Designing a minibinder for a cyanobacterial DUF5340 protein

The target is a DUF5340 domain-containing protein from Cyanophyceae, and the sequence shown may be a single domain of it.

Target sequence: MEPIPLPSPIHYELILQLLEKQTMTSVGNNQDLRNQVNQLIITLRKAASQQKRLEEACQVSSIVIDHRWSINHLPDKVDCS

The site is mostly helical, with adjoining strand and loop segments. The binder has 67 residues and meets it with two helices.

Starting binder: SSEELALIILRNERKNMKAIARALKDVKKKAKSKKLKLIIKKIIKIVKKVIKEQKEAIKAVKKKMNQ

Co-folded model of the target and the binder:
């Protein structure tokens, strides 16, 4: 059975990291923007959970998944000697 | 079928990511600092790549369903 392509979950992790670490810090004391960024974070966590549930359902049904990595997020800077 | 369930979930996920992109553009418009605007622009680029990957996934699932 040929694998179903899906976005890699690392895309969600990267977006969340940018929102929580860089964006929230940069918004500062603007309460309206902070609320909007919090809503984005919540929505993204729900989306990541939904994809994880899809992947679990695929495993139960013996459907193979191929995670796609298209953002060219650079590899580990650790050579792991 | 399993492909039909996957298609339903993928379409919903893509709709959610498109909504996130729109909300990010709104936050960017309201942002006062260049630093914040640049951070949000970077995030939007990543979100758009996820949306593109989801579109390709939907096409692939549809193709398998027709075979």
């Amino acid at each position: 059975m040929e694998p179903i392509p899906l976005p890699s979950p690392i895309h969600y992790e990267l977006i969340l990291q940018l929102l929580e670490k860089q964006t929230m810090t940069s918004v500062g004391n603007n309460q309206d923007l902070r609320n909007q960024v919090n809503q984005l974070i919540i929505t993204l966590r729900k989306a990541a959970s939904q994809q994880k549930r899809l992947e679990e359902a695929c495993q139960v049904s013996s459907i193979v998944i191929d995670h796609r990595w298209s953002i060219n997020h650079l590899p580990d800077k650790v050579d792991c000697s | 079928s399993s492909e039909e369930l996957a298609l339903i979930i993928l379409r919903n996920e893509r709709k959610n990511m498109k909504a996130i992109a729109r909300a990010l553009k709104d936050v960017k418009k309201k942002a006062k600092s260049k630093k914040l605007k640049l951070i949000i622009k970077k995030i939007i680029k990543i979100v758009k790549k996820v949306i593109k990957e989801q579109k390709e996934a939907i096409k692939a699932v549809k193709k398998k369903m027709n075979q």

All structures and binding effects here are computed, not measured. Each design mutates the running best, which is initially the starting binder.

1. Binder Ile43, in helix 2, packs against the target's Leu18 and Leu19. Is binding predicted to be increased, decreased or unchanged by I43R? Result: Greatly decreased. No reliable bound structure emerges, probably because a charged side chain is poorly suited to lying against two leucines.

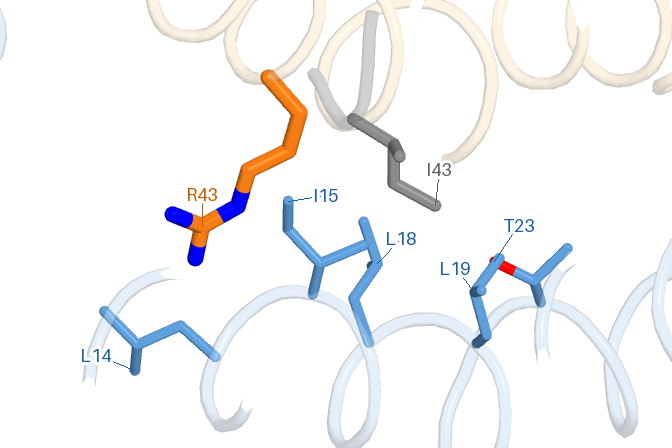
I43R near target Leu18 and Leu19, with the old side chain gray, the new one orange and target residues blue. These views use one predicted model apiece and draw its polar contacts as dashes; the discussion ignores those that don't recur across predictions.

2. Binder Val27, in helix 1, rests against target Gln36. Does V27I reduce the binder's predicted affinity? Result: No, it seems steady. Isoleucine keeps Gln36 and also reaches target Val37, so there appears to be room for an extra carbon but little reward for it.

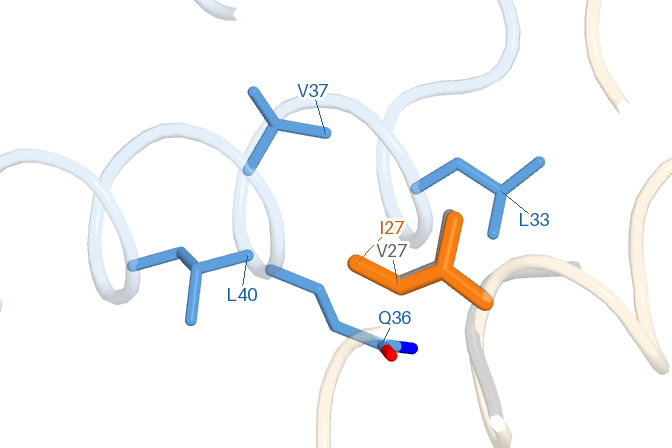
V27I with target Leu33, Gln36, Val37 and Leu40.

3. Binder Ser2, at the start of helix 1, only grazes target Ser61 and Ile63. Is the S2K variant predicted to bind better than the running best, worse or the same? Result: About the same. Lysine lies against Ser61, but a flexible side chain at the edge of the site probably adds little.

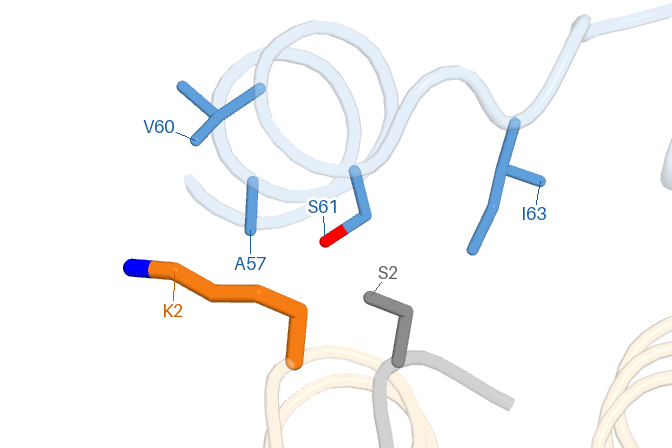
S2K near target Ser61 and Ile63.

4. Binder Ala57, in helix 2, sits against target Pro5. Classify the predicted effect of A57V on binding as increased, decreased or unchanged. Result: Sharply decreased. The complex can no longer be modelled with confidence. Valine branches close to the backbone and may not fit where the helix passes the target's N-terminal strand.

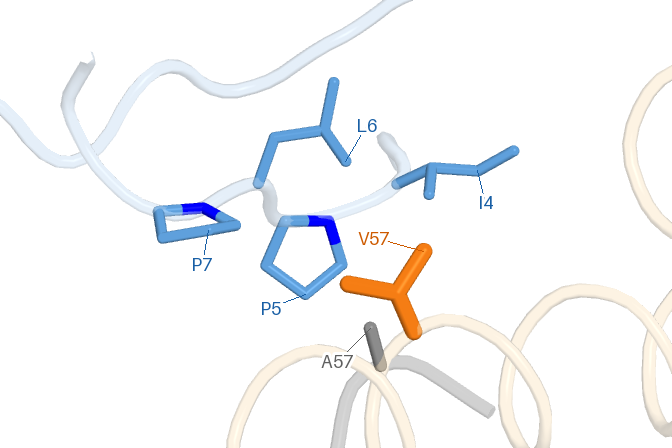
A57V beside target Ile4, Pro5, Leu6 and Pro7.

5. Binder Val27 contacts target Gln36. Does V27A lower the computed affinity? Result: Yes, it seems to fall steeply, and no dependable binding arrangement is found. Since isoleucine is tolerated, this position likely needs more nonpolar bulk than alanine supplies.

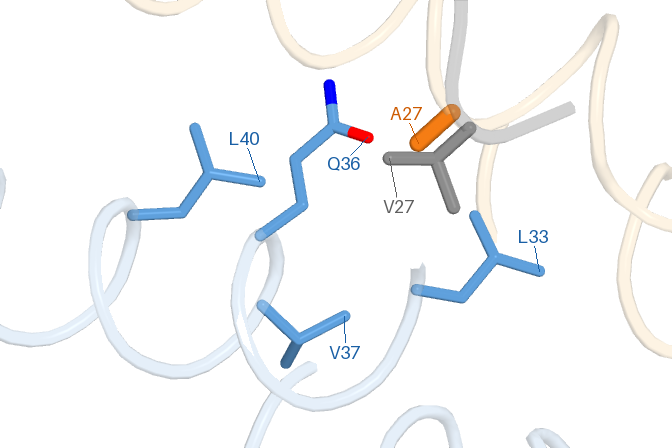
V27A with target Leu33, Gln36, Val37 and Leu40.

6. Binder Lys64, near the end of helix 2, lies along target Glu2 and hydrogen-bonds to its backbone. Is K64A expected to bind better, worse or the same? Result: Much worse. Alanine touches only target Met1. It has neither lysine's reach nor its amino group, which suggests that Lys64 helps hold the target's N-terminus.

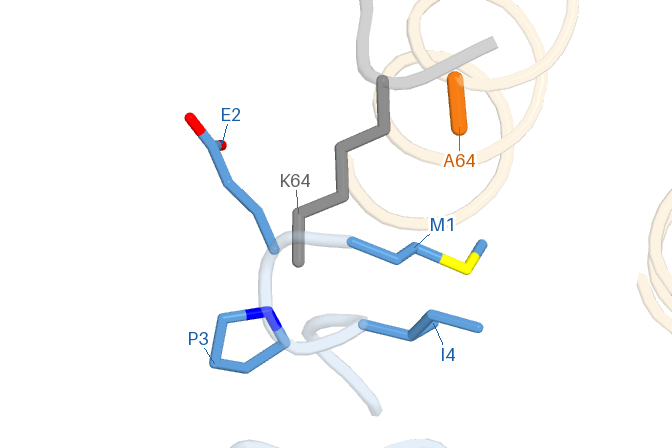
K64A near target Met1, Glu2, Pro3 and Ile4.

7. Binder Ala57 packs against target Pro5. Is modelled binding increased, decreased or unchanged by A57M? Result: Decreased. Methionine reaches target Pro5, Leu6, Pro7 and Arg68, but binder Val50 and Glu53 lose Pro7, and binder Lys42 loses target Leu18. Together with the valine result, this suggests that extra bulk here disturbs the seating of helix 2.

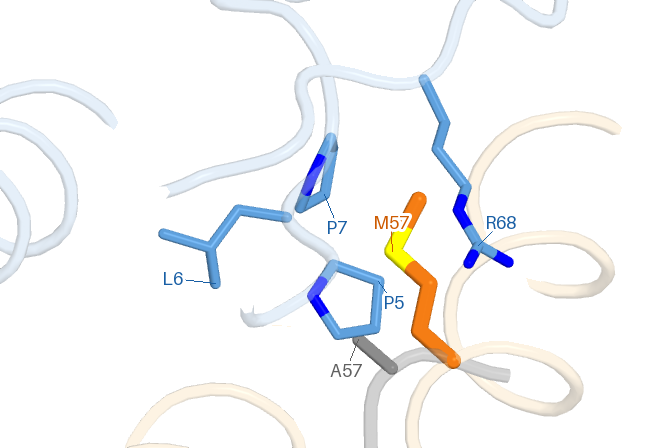
A57M with target Pro5, Leu6, Pro7 and Arg68.

8. Binder Leu10, in helix 1, touches target Leu6 and Leu54. Does L10Y weaken predicted binding? Result: Yes, by a wide margin. Tyrosine keeps Leu6 but loses Leu54. A rigid ring with a polar tip probably fits this nonpolar spot less well than leucine.

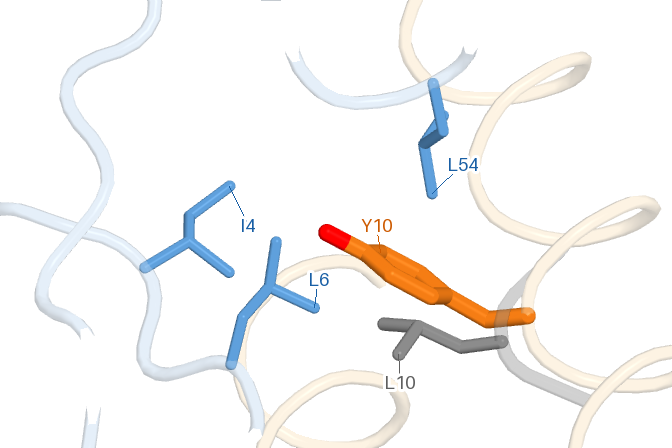
L10Y with target Ile4, Leu6 and Leu54.

9. Binder Ile39, in helix 2, lies against target Gln22 and Thr23. Is I39V predicted to be better than the running best, worse or the same? Result: Far worse. Valine touches the same two residues, so the contacts do not explain the drop. The shorter side chain may fill the space less completely.

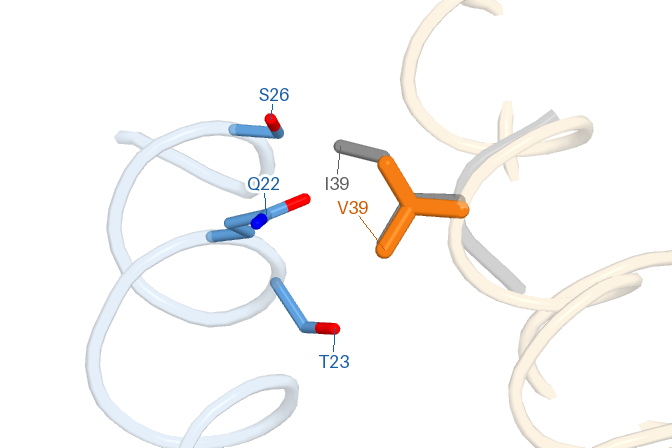
I39V with target Gln22, Thr23 and Ser26.

10. Binder Asp26, in helix 1, makes only marginal contact with target Gln36. Classify the computed effect of D26N as increased, decreased or unchanged binding. Result: Essentially unchanged. Asparagine is just as peripheral, so the charge seems unimportant. Binder Lys42 comes away from target Leu18 without evident cost.

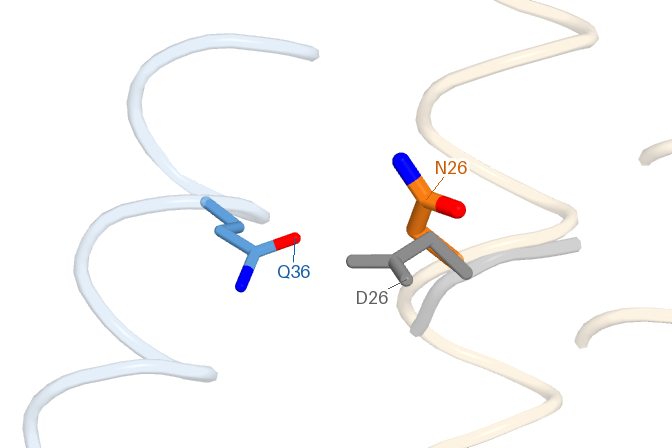
D26N beside target Gln36.

11. Binder Leu24, in helix 1, meets target Leu40. Does L24I reduce the expected affinity? Result: No, it appears to hold steady. Isoleucine keeps Leu40, suggesting that either nonpolar shape serves. Elsewhere, binder Glu13 gains a hydrogen bond to target Tyr12 and binder Lys30 settles against target Gln36, with no clear benefit.

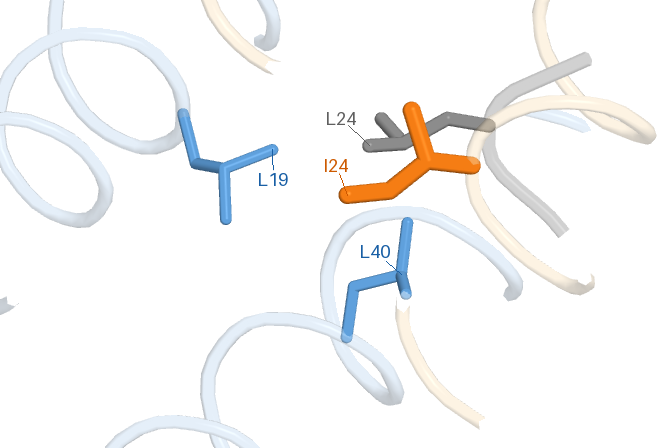
L24I with target Leu19 and Leu40.

12. Binder Asn12, in helix 1, hydrogen-bonds to target Gln50. Is N12G predicted to bind better, worse or the same? Result: Better, and it becomes the running best. Glycine hardly touches Gln50, but binder Asn16 now packs against target Thr43, and binder Met17 against target Ala47. Glycine usually destabilizes a helix, yet removing this side chain may let helix 1 settle closer to the target.

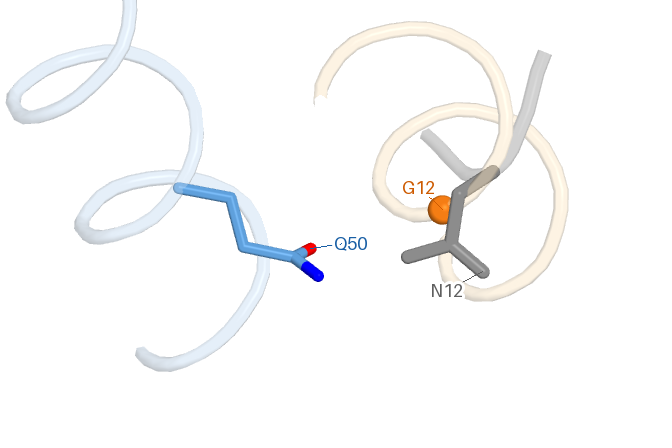
N12G beside target Gln50.

13. In the new running best, binder Lys49, in helix 2, hydrogen-bonds to the backbone of target Ser70. Is predicted binding increased, decreased or unchanged by K49F? Result: Increased, so the mutation is carried forward with N12G. Phenylalanine packs against target His11, Arg68, Trp69 and Ser70, and this broad contact plausibly outweighs the hydrogen bond. Binder Ile46 gains target His11 and binder Glu53 forms a salt bridge with target Arg68, though binder Lys64 stops packing against target Glu2.

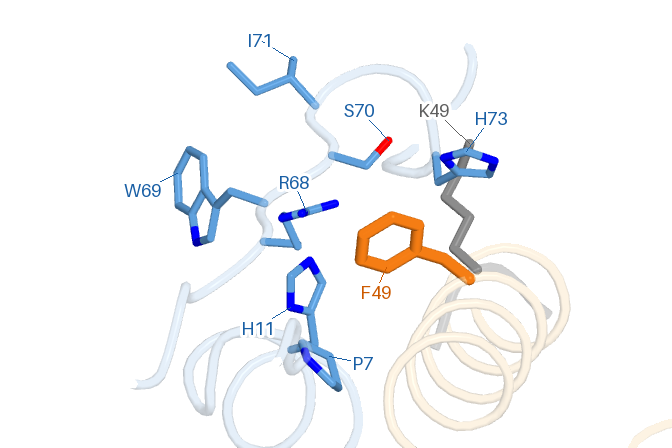
K49F among target His11, Arg68, Trp69 and Ser70.

14. Binder Glu53, in helix 2, now touches target Pro7 and makes a salt bridge with target Arg68. Does E53T reduce the modelled affinity? Result: No, it seems to increase, and E53T joins the running best. Threonine packs against target Pro5, Leu6, Pro7 and Arg68. Binder Glu56 takes over the salt bridge, and binder Ala57 regains contact with Pro5. A compact, uncharged side chain probably suits this proline-rich strand while a neighbor supplies the charge.

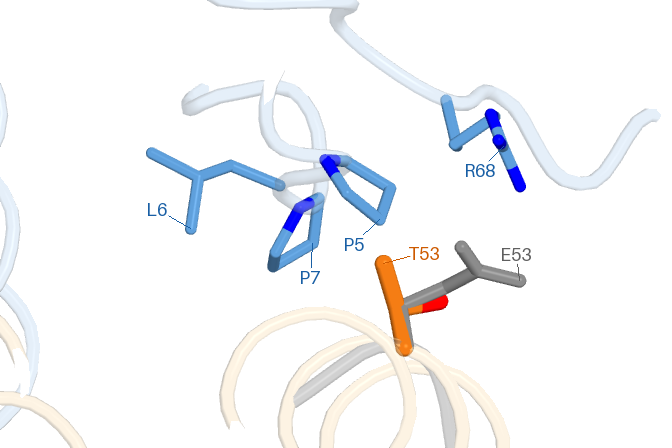
E53T with target Pro5, Leu6, Pro7 and Arg68.

15. Binder Ile9, in helix 1, rests on target Gln50 and Leu54. Is I9L expected to bind better than the running best, worse or the same? Result: Much the same, so it is not kept. Leucine retains Leu54 and trades Gln50 for target Arg53. Binder Glu13 gains a backbone hydrogen bond with Gln50, while binder Val50 loses target Tyr12. These small shifts may cancel.

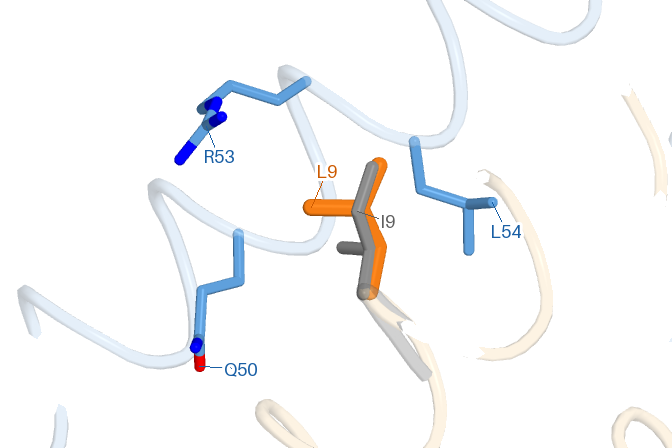
I9L with target Gln50, Arg53 and Leu54.

16. Binder Ile39 still contacts target Gln22 and Thr23. Classify the predicted effect of I39Y on binding as increased, decreased or unchanged. Result: Roughly unchanged, and isoleucine stays. Tyrosine keeps Gln22 and exchanges Thr23 for target Ser26, while binder Val50 and Ala57 lose target Tyr12 and Pro5, respectively. Although valine was tried on an earlier running best, the position appears to tolerate added bulk better than lost bulk.

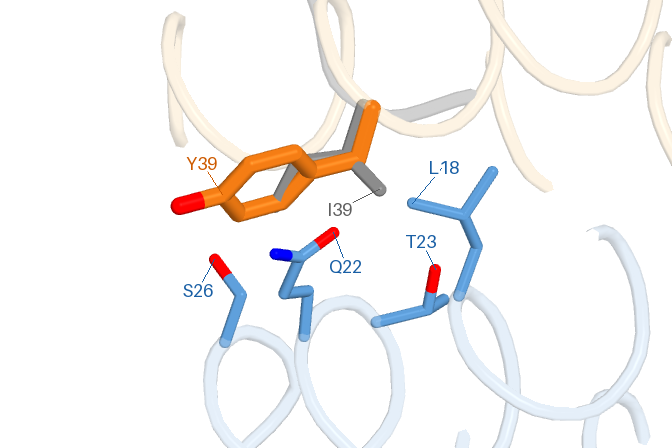
I39Y with target Leu18, Gln22, Thr23 and Ser26.

The best design overall is design 14, which carries N12G, K49F and E53T. It is predicted to bind far better than the starting binder, with a confidently modelled interface.

Final binder: SSEELALIILRGERKNMKAIARALKDVKKKAKSKKLKLIIKKIIKIVKFVIKTQKEAIKAVKKKMNQ

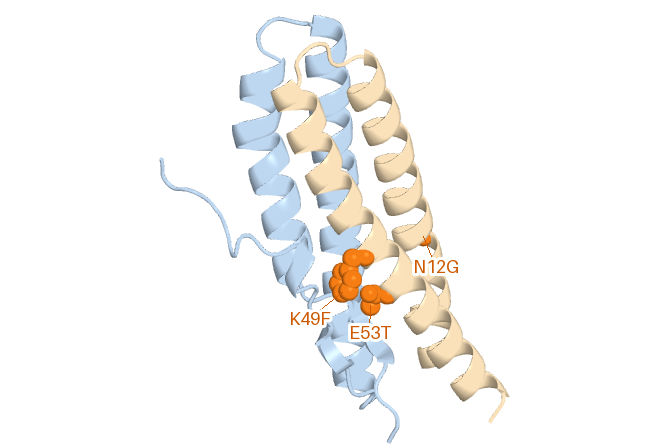
The final complex, with the target pale blue, the binder pale orange and side chains that differ from the start shown as orange spheres.

The predictions favor a nonpolar face along both binder helices. In helix 1, Ile9 and Leu10 cover target Leu54, while Met17, Ile20, Ala23 and Leu24 span target Leu40, Thr43, Leu44 and Ala47. Binder positions 9 and 24 accept leucine or isoleucine, and position 27 accepts valine or isoleucine. In helix 2, Ile43 covers target Leu18 and Leu19, and position 39 does well with isoleucine or tyrosine against target Gln22.

The predicted gains come from glycine at binder position 12, an aromatic ring at 49 against target His11 and Trp69, and a compact threonine at 53 against the target's proline-rich strand. Each mutation gives up a hydrogen bond or salt bridge and brings new packing. Polar contacts still have a place in the model: binder Lys64 holds the backbone of target Glu2, and binder Glu56 pairs with target Arg68.

The predictions argue against arginine at binder position 43, tyrosine at 10, enlarging Ala57, and shortening Val27, Ile39 or Lys64. The mutations tried at peripheral positions 2 and 26 make little computed difference.